# Mutations in a minibinder against 6-pyruvoyl tetrahydrobiopterin synthase

The target was 6-pyruvoyl tetrahydrobiopterin synthase.

Target sequence: MSSTNPQPIVYLTRCESFSASHRLHSRFSFSSKLTDQQNREIFGKCNNVNGHGHNYKIKVTVRKSVDPVTGMAMNLNDLKLHLQKVTEELDHKNLDKDVGFFQTHTSTAENIAYYVWSKLQATCEYLYEVKIKETENNYVIYRGERG

Starting binder sequence: QEFTVSEQDYSFFTIEELQEAAQKVAENIEELDEDIAEADSEDEAAEYAEERRRYRLVLAVLLRLLRKLLRQQ

Co-folded model of the target and the binder:
Amino acid sequence: MSSTNPQPIVYLTRCESFSASHRLHSRFSFSSKLTDQQNREIFGKCNNVNGHGHNYKIKVTVRKSVDPVTGMAMNLNDLKLHLQKVTEELDHKNLDKDVGFFQTHTSTAENIAYYVWSKLQATCEYLYEVKIKETENNYVIYRGERG
Amino acid sequence: QEFTVSEQDYSFFTIEELQEAAQKVAENIEELDEDIAEADSEDEAAEYAEERRRYRLVLAVLLRLLRKLLRQQ
Repeated sequence: MSSTNPQPIVYLTRCESFSASHRLHSRFSFSSKLTDQQNREIFGKCNNVNGHGHNYKIKVTVRKSVDPVTGMAMNLNDLKLHLQKVTEELDHKNLDKDVGFFQTHTSTAENIAYYVWSKLQATCEYLYEVKIKETENNYVIYRGERG
Repeated sequence: QEFTVSEQDYSFFTIEELQEAAQKVAENIEELDEDIAEADSEDEAAEYAEERRRYRLVLAVLLRLLRKLLRQQ
């Protein structure tokens, strides 16, 4: 077996956005026994009866060595298609009504990041990081780790 | 109206987490059974029944994934 030269490792990022509405509410999630008052106290303005919307931005990063023949770590069109399929499942949706995962999980930025990770893990080899920006000041990073 | 759920949504759950989620979804279905029985109108009962259908789809996904994982042990 011949020796090989190590190839550069790169971090490739694809960015997409989607808009969705949600209401942080636990009647039918893991905390189904909370009253409306308790939901308002725990979730604050994100428990508005009519819900509210965000323009989310997703950054997905893969970590992979460069192929010495092609000069690429991966085909960015494939990463684009995989990520767009996930964003299409969320875009212009009421997360709590239209997306089954949010029947079992509150629609927090943390759980959106976990959802995106879980959907991409099956089709996106070398997935390194999912970053969700919910507002100008709030974002969540998930790298597939458990505590 | 489009409703989506798949095993991939829960791919990082442990067996214990899947069991807990399935139990909670089953309890929510039972509550919706009561809501349907107590509904004030046919329109209200139909809305609860549609929500129950969605929870039943989620439960089916959780149980299918759980059975796969238990066979791998």

All structures and effects on binding described here were computed, and none was measured in a laboratory.

## S11G, N28W and E51V

The first candidate changed binder loop residue Ser11, which grazed target Ser118, Asn28 in helix 1, which grazed target Arg27 and Phe28, and Glu51 in helix 2, which rested against target Phe28. Predicted binding was weaker than for the starting design. No reliable binding arrangement emerged, so contacts could not explain the decline.

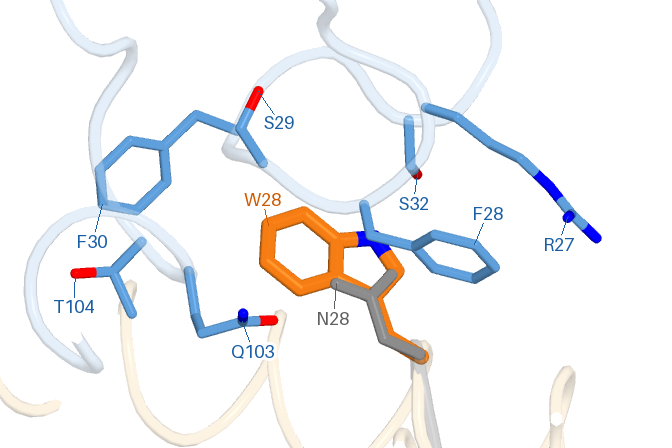
N28W is overlaid on the starting pose near target Arg27 and Phe28, with the old side chain gray, the new one orange and target residues blue. In every panel, a dashed line is a polar contact in that particular model; a bond that most other predictions lack is treated as absent in the text.

## Y10F, A21K and Y55R

Binder loop residue Tyr10 lay against target Phe101 and Thr104, hydrogen bonding to the latter. Binder Ala21 (helix 1) touched target Phe30, and binder Tyr55 (helix 2) touched target Phe28 and Gln103. Replacing all three left the ranking about the same, and the starting design was retained. The candidate's placement was too uncertain to assign new contacts.

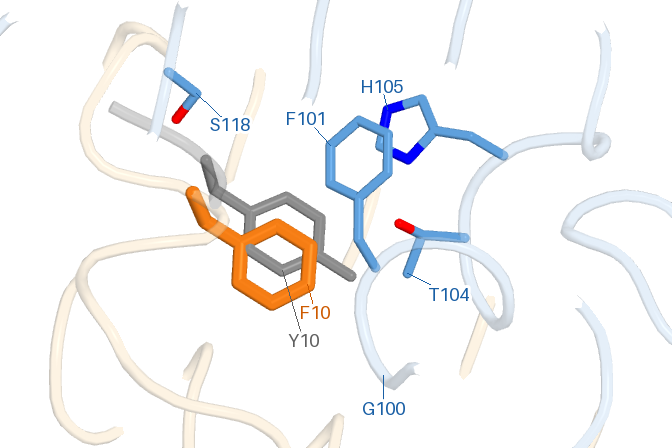
Y10F is shown with target Gly100, Phe101 and Thr104.

## E17F, D35Y and R54K

In binder helix 1, Glu17 formed a salt bridge with target Arg146, while Asp35 had no consistent partner. Binder Arg54, in helix 2, leaned on target Lys97. The calculation disfavored mutating them together and gave no dependable pose. Phenylalanine cannot form a salt bridge, which may have contributed.

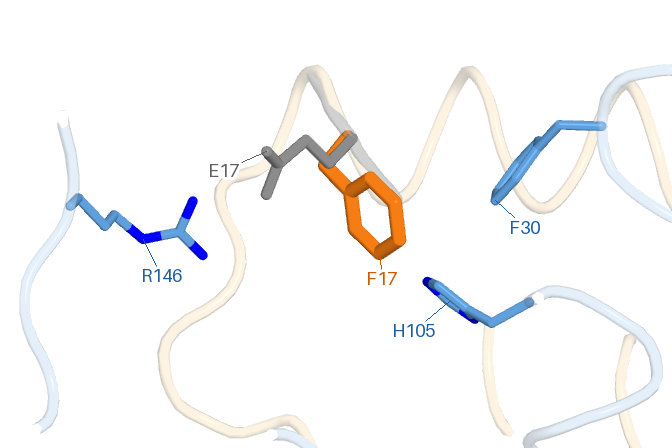
E17F is overlaid on the starting pose near target Phe30, His105 and Arg146.

## Q8S, Y10F and Y55K

This candidate shortened binder loop residue Gln8, which contacted target Lys119, removed the Tyr10 hydroxyl that bonded to target Thr104, and replaced Tyr55 beside target Phe28 and Gln103. The modelled interface improved greatly, making this the best design so far.

Binder Phe10 sat against target Gly100, Phe101 and Thr104, binder Lys55 hydrogen bonded to the target Gln103 backbone, and binder Ser8 only brushed target Lys119. Binder Phe12 gained contacts with target Phe101 and Tyr115, although binder Thr4 and Ser6 lost their hydrogen bonds to the target. Better aromatic packing may have outweighed those losses, but no single mutation could be credited.

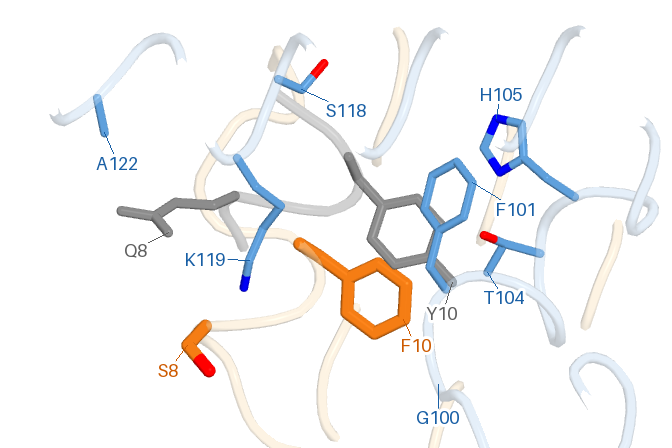
Y10F and Q8S are shown with target Gly100, Phe101, Thr104 and Lys119.

## V5A, E17H and V25E

Binder loop residue Val5 lightly touched target Gly100. In binder helix 1, Glu17 paired with target Arg146, and Val25 skimmed target Gln103 and Thr104. With all three mutated, the candidate ranked far worse than the best design so far. It could not be placed reliably, but losing the charge pair or introducing a carboxylate at a nonpolar position could have been costly.

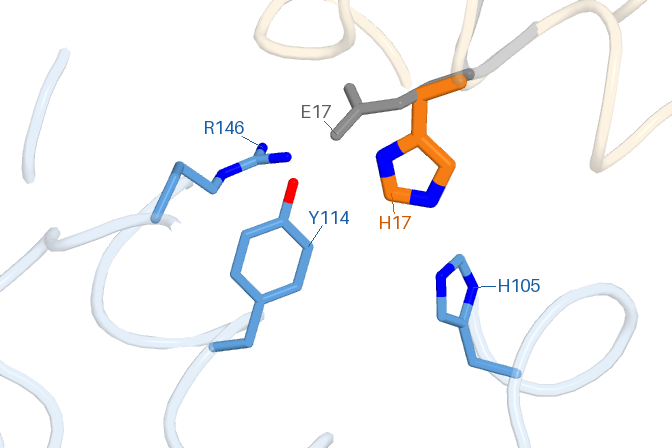
E17H is overlaid on the earlier pose near target His105, Tyr114 and Arg146.

## F3L, D9L and E17Q

In the binder loop, Phe3 contacted target Asp98, Gly100 and Gln103, and Asp9 sat near the similarly charged target Glu89. Both became leucine, while binder Glu17, the partner of target Arg146, became glutamine. The modelled interaction got much weaker, with no well-defined pose. Any relief of repulsion was perhaps outweighed by losing the aromatic ring or the salt bridge.

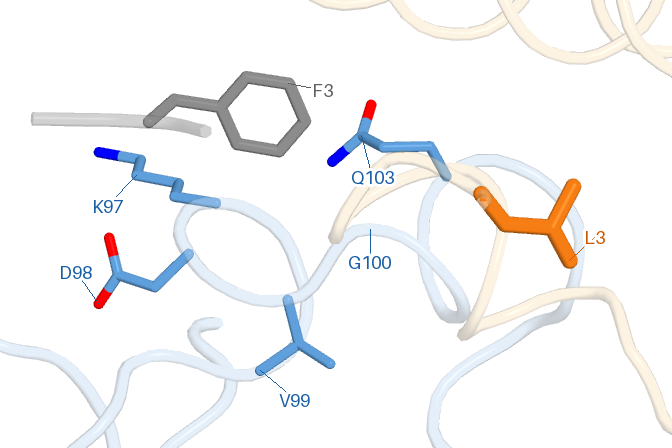
F3L is overlaid on the earlier pose near target Asp98, Gly100 and Gln103.

## R54Q

Binder Arg54, which lay along target Lys97, was changed alone to glutamine. Predicted binding was weaker. Gln54 made only glancing contact with target Lys97 and Gln103, and binder Phe3 lost its contact with target Asp98. The shorter side chain probably covered this surface less well.

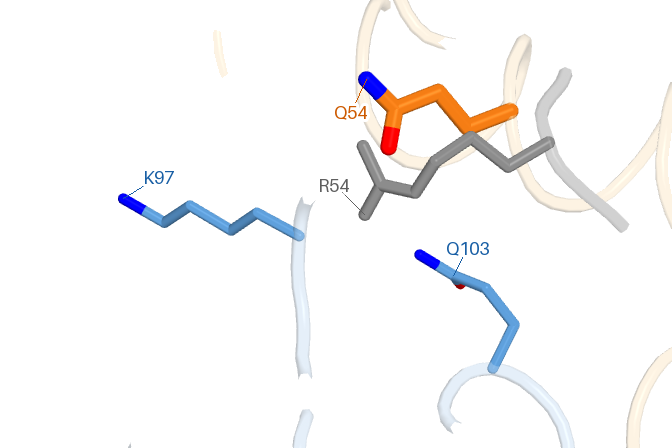
R54Q is shown with target Lys97 and Gln103.

## F10H

Histidine replaced binder Phe10, whose ring rested on target Gly100, Phe101 and Thr104. The calculation strongly disfavored this single mutation. No trustworthy pose remained to inspect, but the result suggested that a smaller, more polar ring suits this patch poorly.

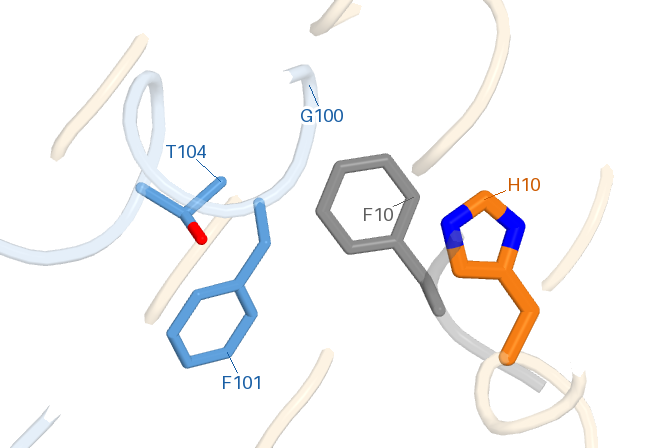
F10H is overlaid on the earlier pose near target Gly100, Phe101 and Thr104.

## D9E

Binder Asp9, close to the negatively charged target Glu89, was lengthened by one methylene group. The modelled interaction got stronger, and D9E was carried forward. Glu9 hydrogen bonded to the backbone of target Gly100 and Phe101. Because the charge was unchanged, the gain likely came from reach, which let the carboxylate exchange a repulsive neighbor for backbone amide partners.

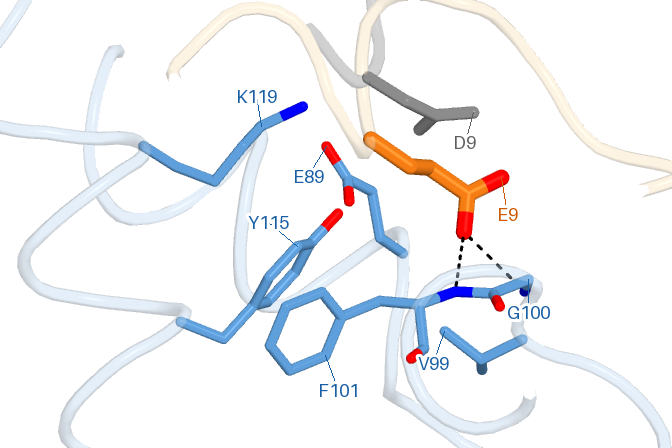
D9E is shown with target Glu89, Gly100 and Phe101.

## D43E

The same lengthening was applied to binder Asp43, a helix 2 residue without a persistent target contact. The ranking was essentially unchanged, and the mutation was not kept. Glu43 also found no partner, consistent with a position outside the interface. Elsewhere, binder Glu9 settled against target Gly100, while binder Glu51 left target Phe28.

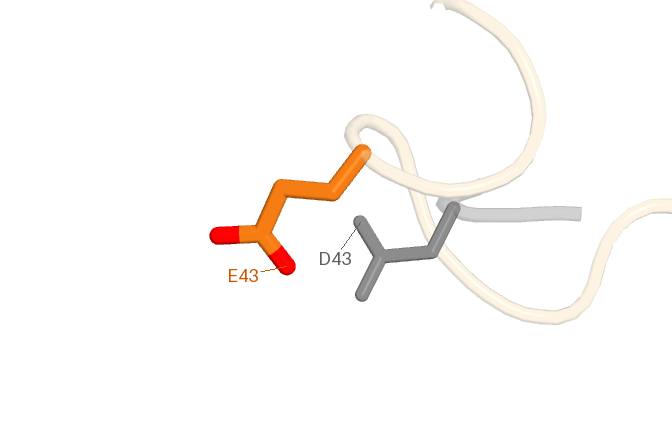
D43E is shown with no target residue close enough to draw.

## V5I, F10W and F13K

This candidate altered three binder loop residues: Val5 on target Gly100, Phe10 on target Gly100, Phe101 and Thr104, and Phe13 on target Phe101 and His105. The modelled interface deteriorated sharply, and the binder's position became uncertain. Tryptophan may have been too bulky, or lysine a poor substitute for an aromatic ring, but their effects were not separated.

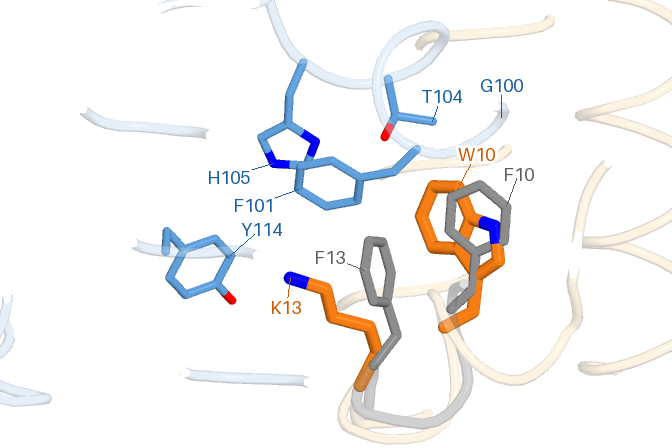
F10W and F13K are overlaid on the earlier pose near target Phe101, Thr104 and His105.

## E30A, L32A and R53H

Binder Glu30 and Leu32 in helix 1 and Arg53 in helix 2 had no lasting contact with the target. The candidate replacing all three ranked better and became the best design so far.

The new residues made no stable target contacts either. However, binder Glu51 traded its contact with target Phe28 for a salt bridge with target Arg27, binder Arg54 reached target Gln103, and binder Glu9 pressed against target Gly100. A small adjustment of the helices might explain this indirect gain, though the responsible mutation was not isolated.

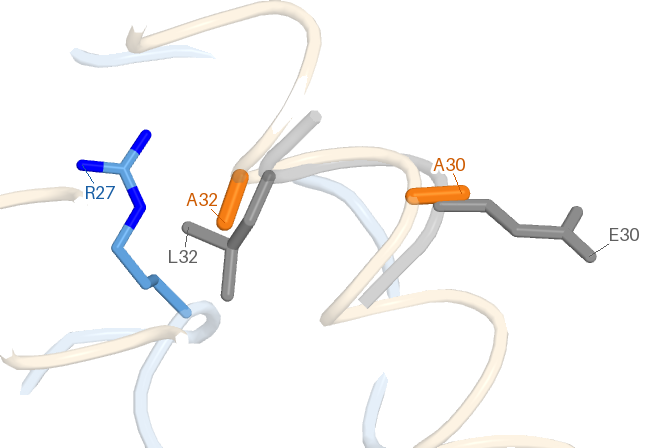
L32A and E30A are shown with target Arg27.

## E9L, F10H and E51P

Binder Glu9 bonded to the backbone of target Gly100 and Phe101, binder Phe10 covered those residues and target Thr104, and binder Glu51 paired with target Arg27. After all three were mutated, predicted binding was far weaker, with no credible pose. F10H had already been damaging alone. Leucine's inability to form side-chain hydrogen bonds and proline's tendency to break helices may have added to the loss.

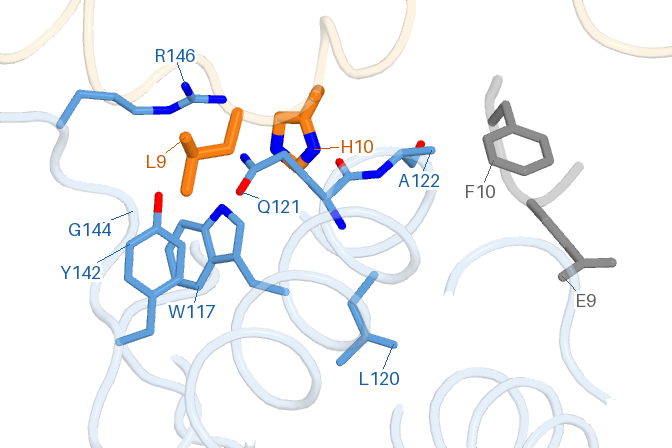
E9L and F10H are overlaid on the earlier pose, with target Trp117, Gln121 and Arg146 among the residues drawn.

## A21I, N28Y and R54P

In binder helix 1, Ala21 made slight contact with target Phe30 and Thr104, as did Asn28 with target Ser29 and Gln103. Both were enlarged, and proline replaced binder Arg54, which lay against target Lys97 and Gln103. This candidate ranked much worse. It had no dependable placement, leaving crowding and distortion of helix 2 as unconfirmed explanations.

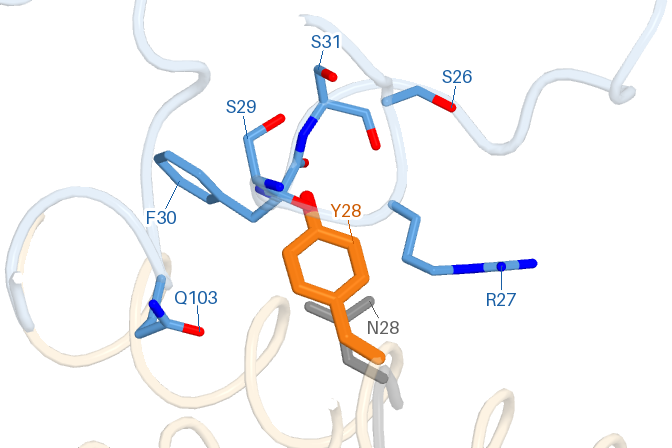
N28Y is overlaid on the earlier pose near target Arg27, Ser29 and Gln103.

## V25S

Serine replaced binder Val25, which brushed target Gln103 and Thr104. The modelled interface deteriorated. Ser25 kept no consistent target contact, and binder Glu51 lost its close packing against target Arg27. Despite its light touch, valine's nonpolar bulk may have helped seat helix 1, a reading also compatible with the candidate containing V25E.

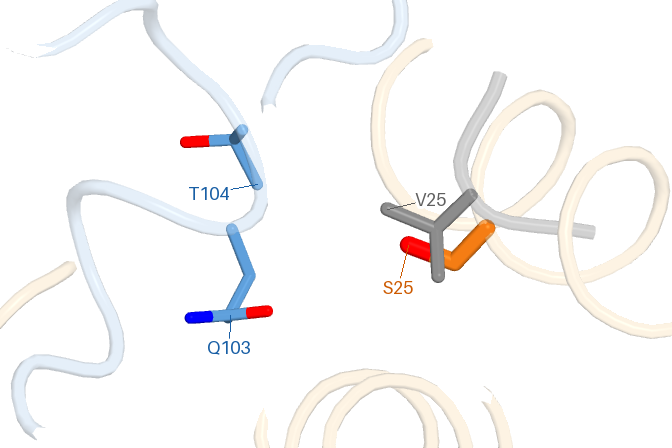
V25S is shown with target Gln103 and Thr104.

## R54K

Binder Arg54, in contact with target Lys97 and Gln103, became lysine, preserving its positive charge. The modelled interaction got weaker. Lys54 hydrogen bonded to the target Lys97 backbone, and binder Ala21 gained contact with target Thor104. However, binder Val5 and Glu9 lost packing against target Gly100, as did binder Glu51 against target Arg27. Together with R54Q, this suggested that charge alone could not replace arginine's length and broad guanidinium group.

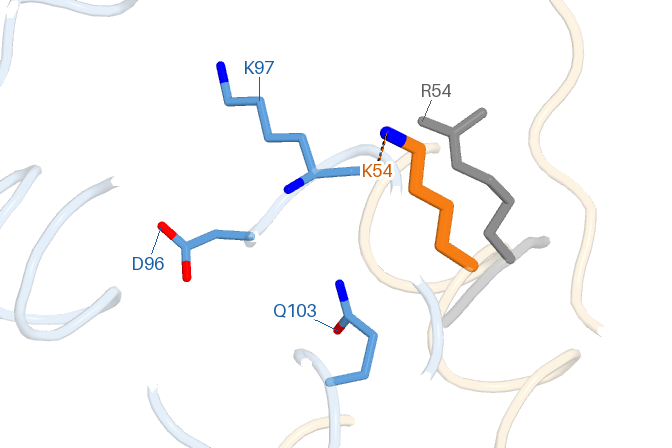
R54K is shown with target Asp96, Lys97 and Gln103.

## Q8S, D9E, Y10F, E30A, L32A, R53H and Y55K combined

The best design overall carried these seven mutations and ranked far better than the start, with a confidently predicted interface.

Final binder sequence: QEFTVSESEFSFFTIEELQEAAQKVAENIAEADEDIAEADSEDEAAEYAEERHRKRLVLAVLLRLLRKLLRQQ

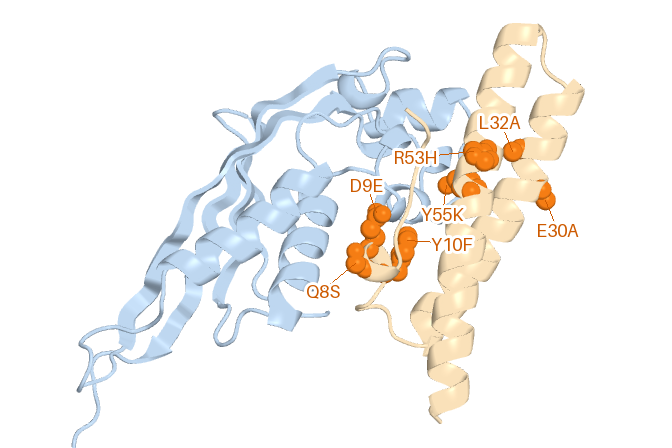
The final complex is shown with the target pale blue, the binder pale orange and the side chains that differ from the start as orange spheres.

## What the predictions favored

The predictions favored an aromatic binder loop around target Phe101, formed by Phe10, Phe12 and Phe13, with binder Phe3 against target Lys97, Asp98, Gly100 and Gln103. Single mutations supported phenylalanine over histidine at binder position 10, glutamate over aspartate at 9 to reach the target backbone, valine over serine at 25, and arginine over glutamine or lysine at 54.

Around this core, binder Glu17 paired with target Arg146, binder Glu31 with target Lys33, and binder Asp35 and Glu51 with target Arg27, while binder Lys55 bonded to the target Gln103 backbone. These contacts suggested placing acidic side chains opposite the target's basic residues, although none was tested alone.

The calculation disfavored polar replacements for binder Phe10 and Val25 and shorter side chains at position 54. Candidates that removed the charge of binder Glu17 or put proline in helix 2 also ranked worse, though those mutations always came with others.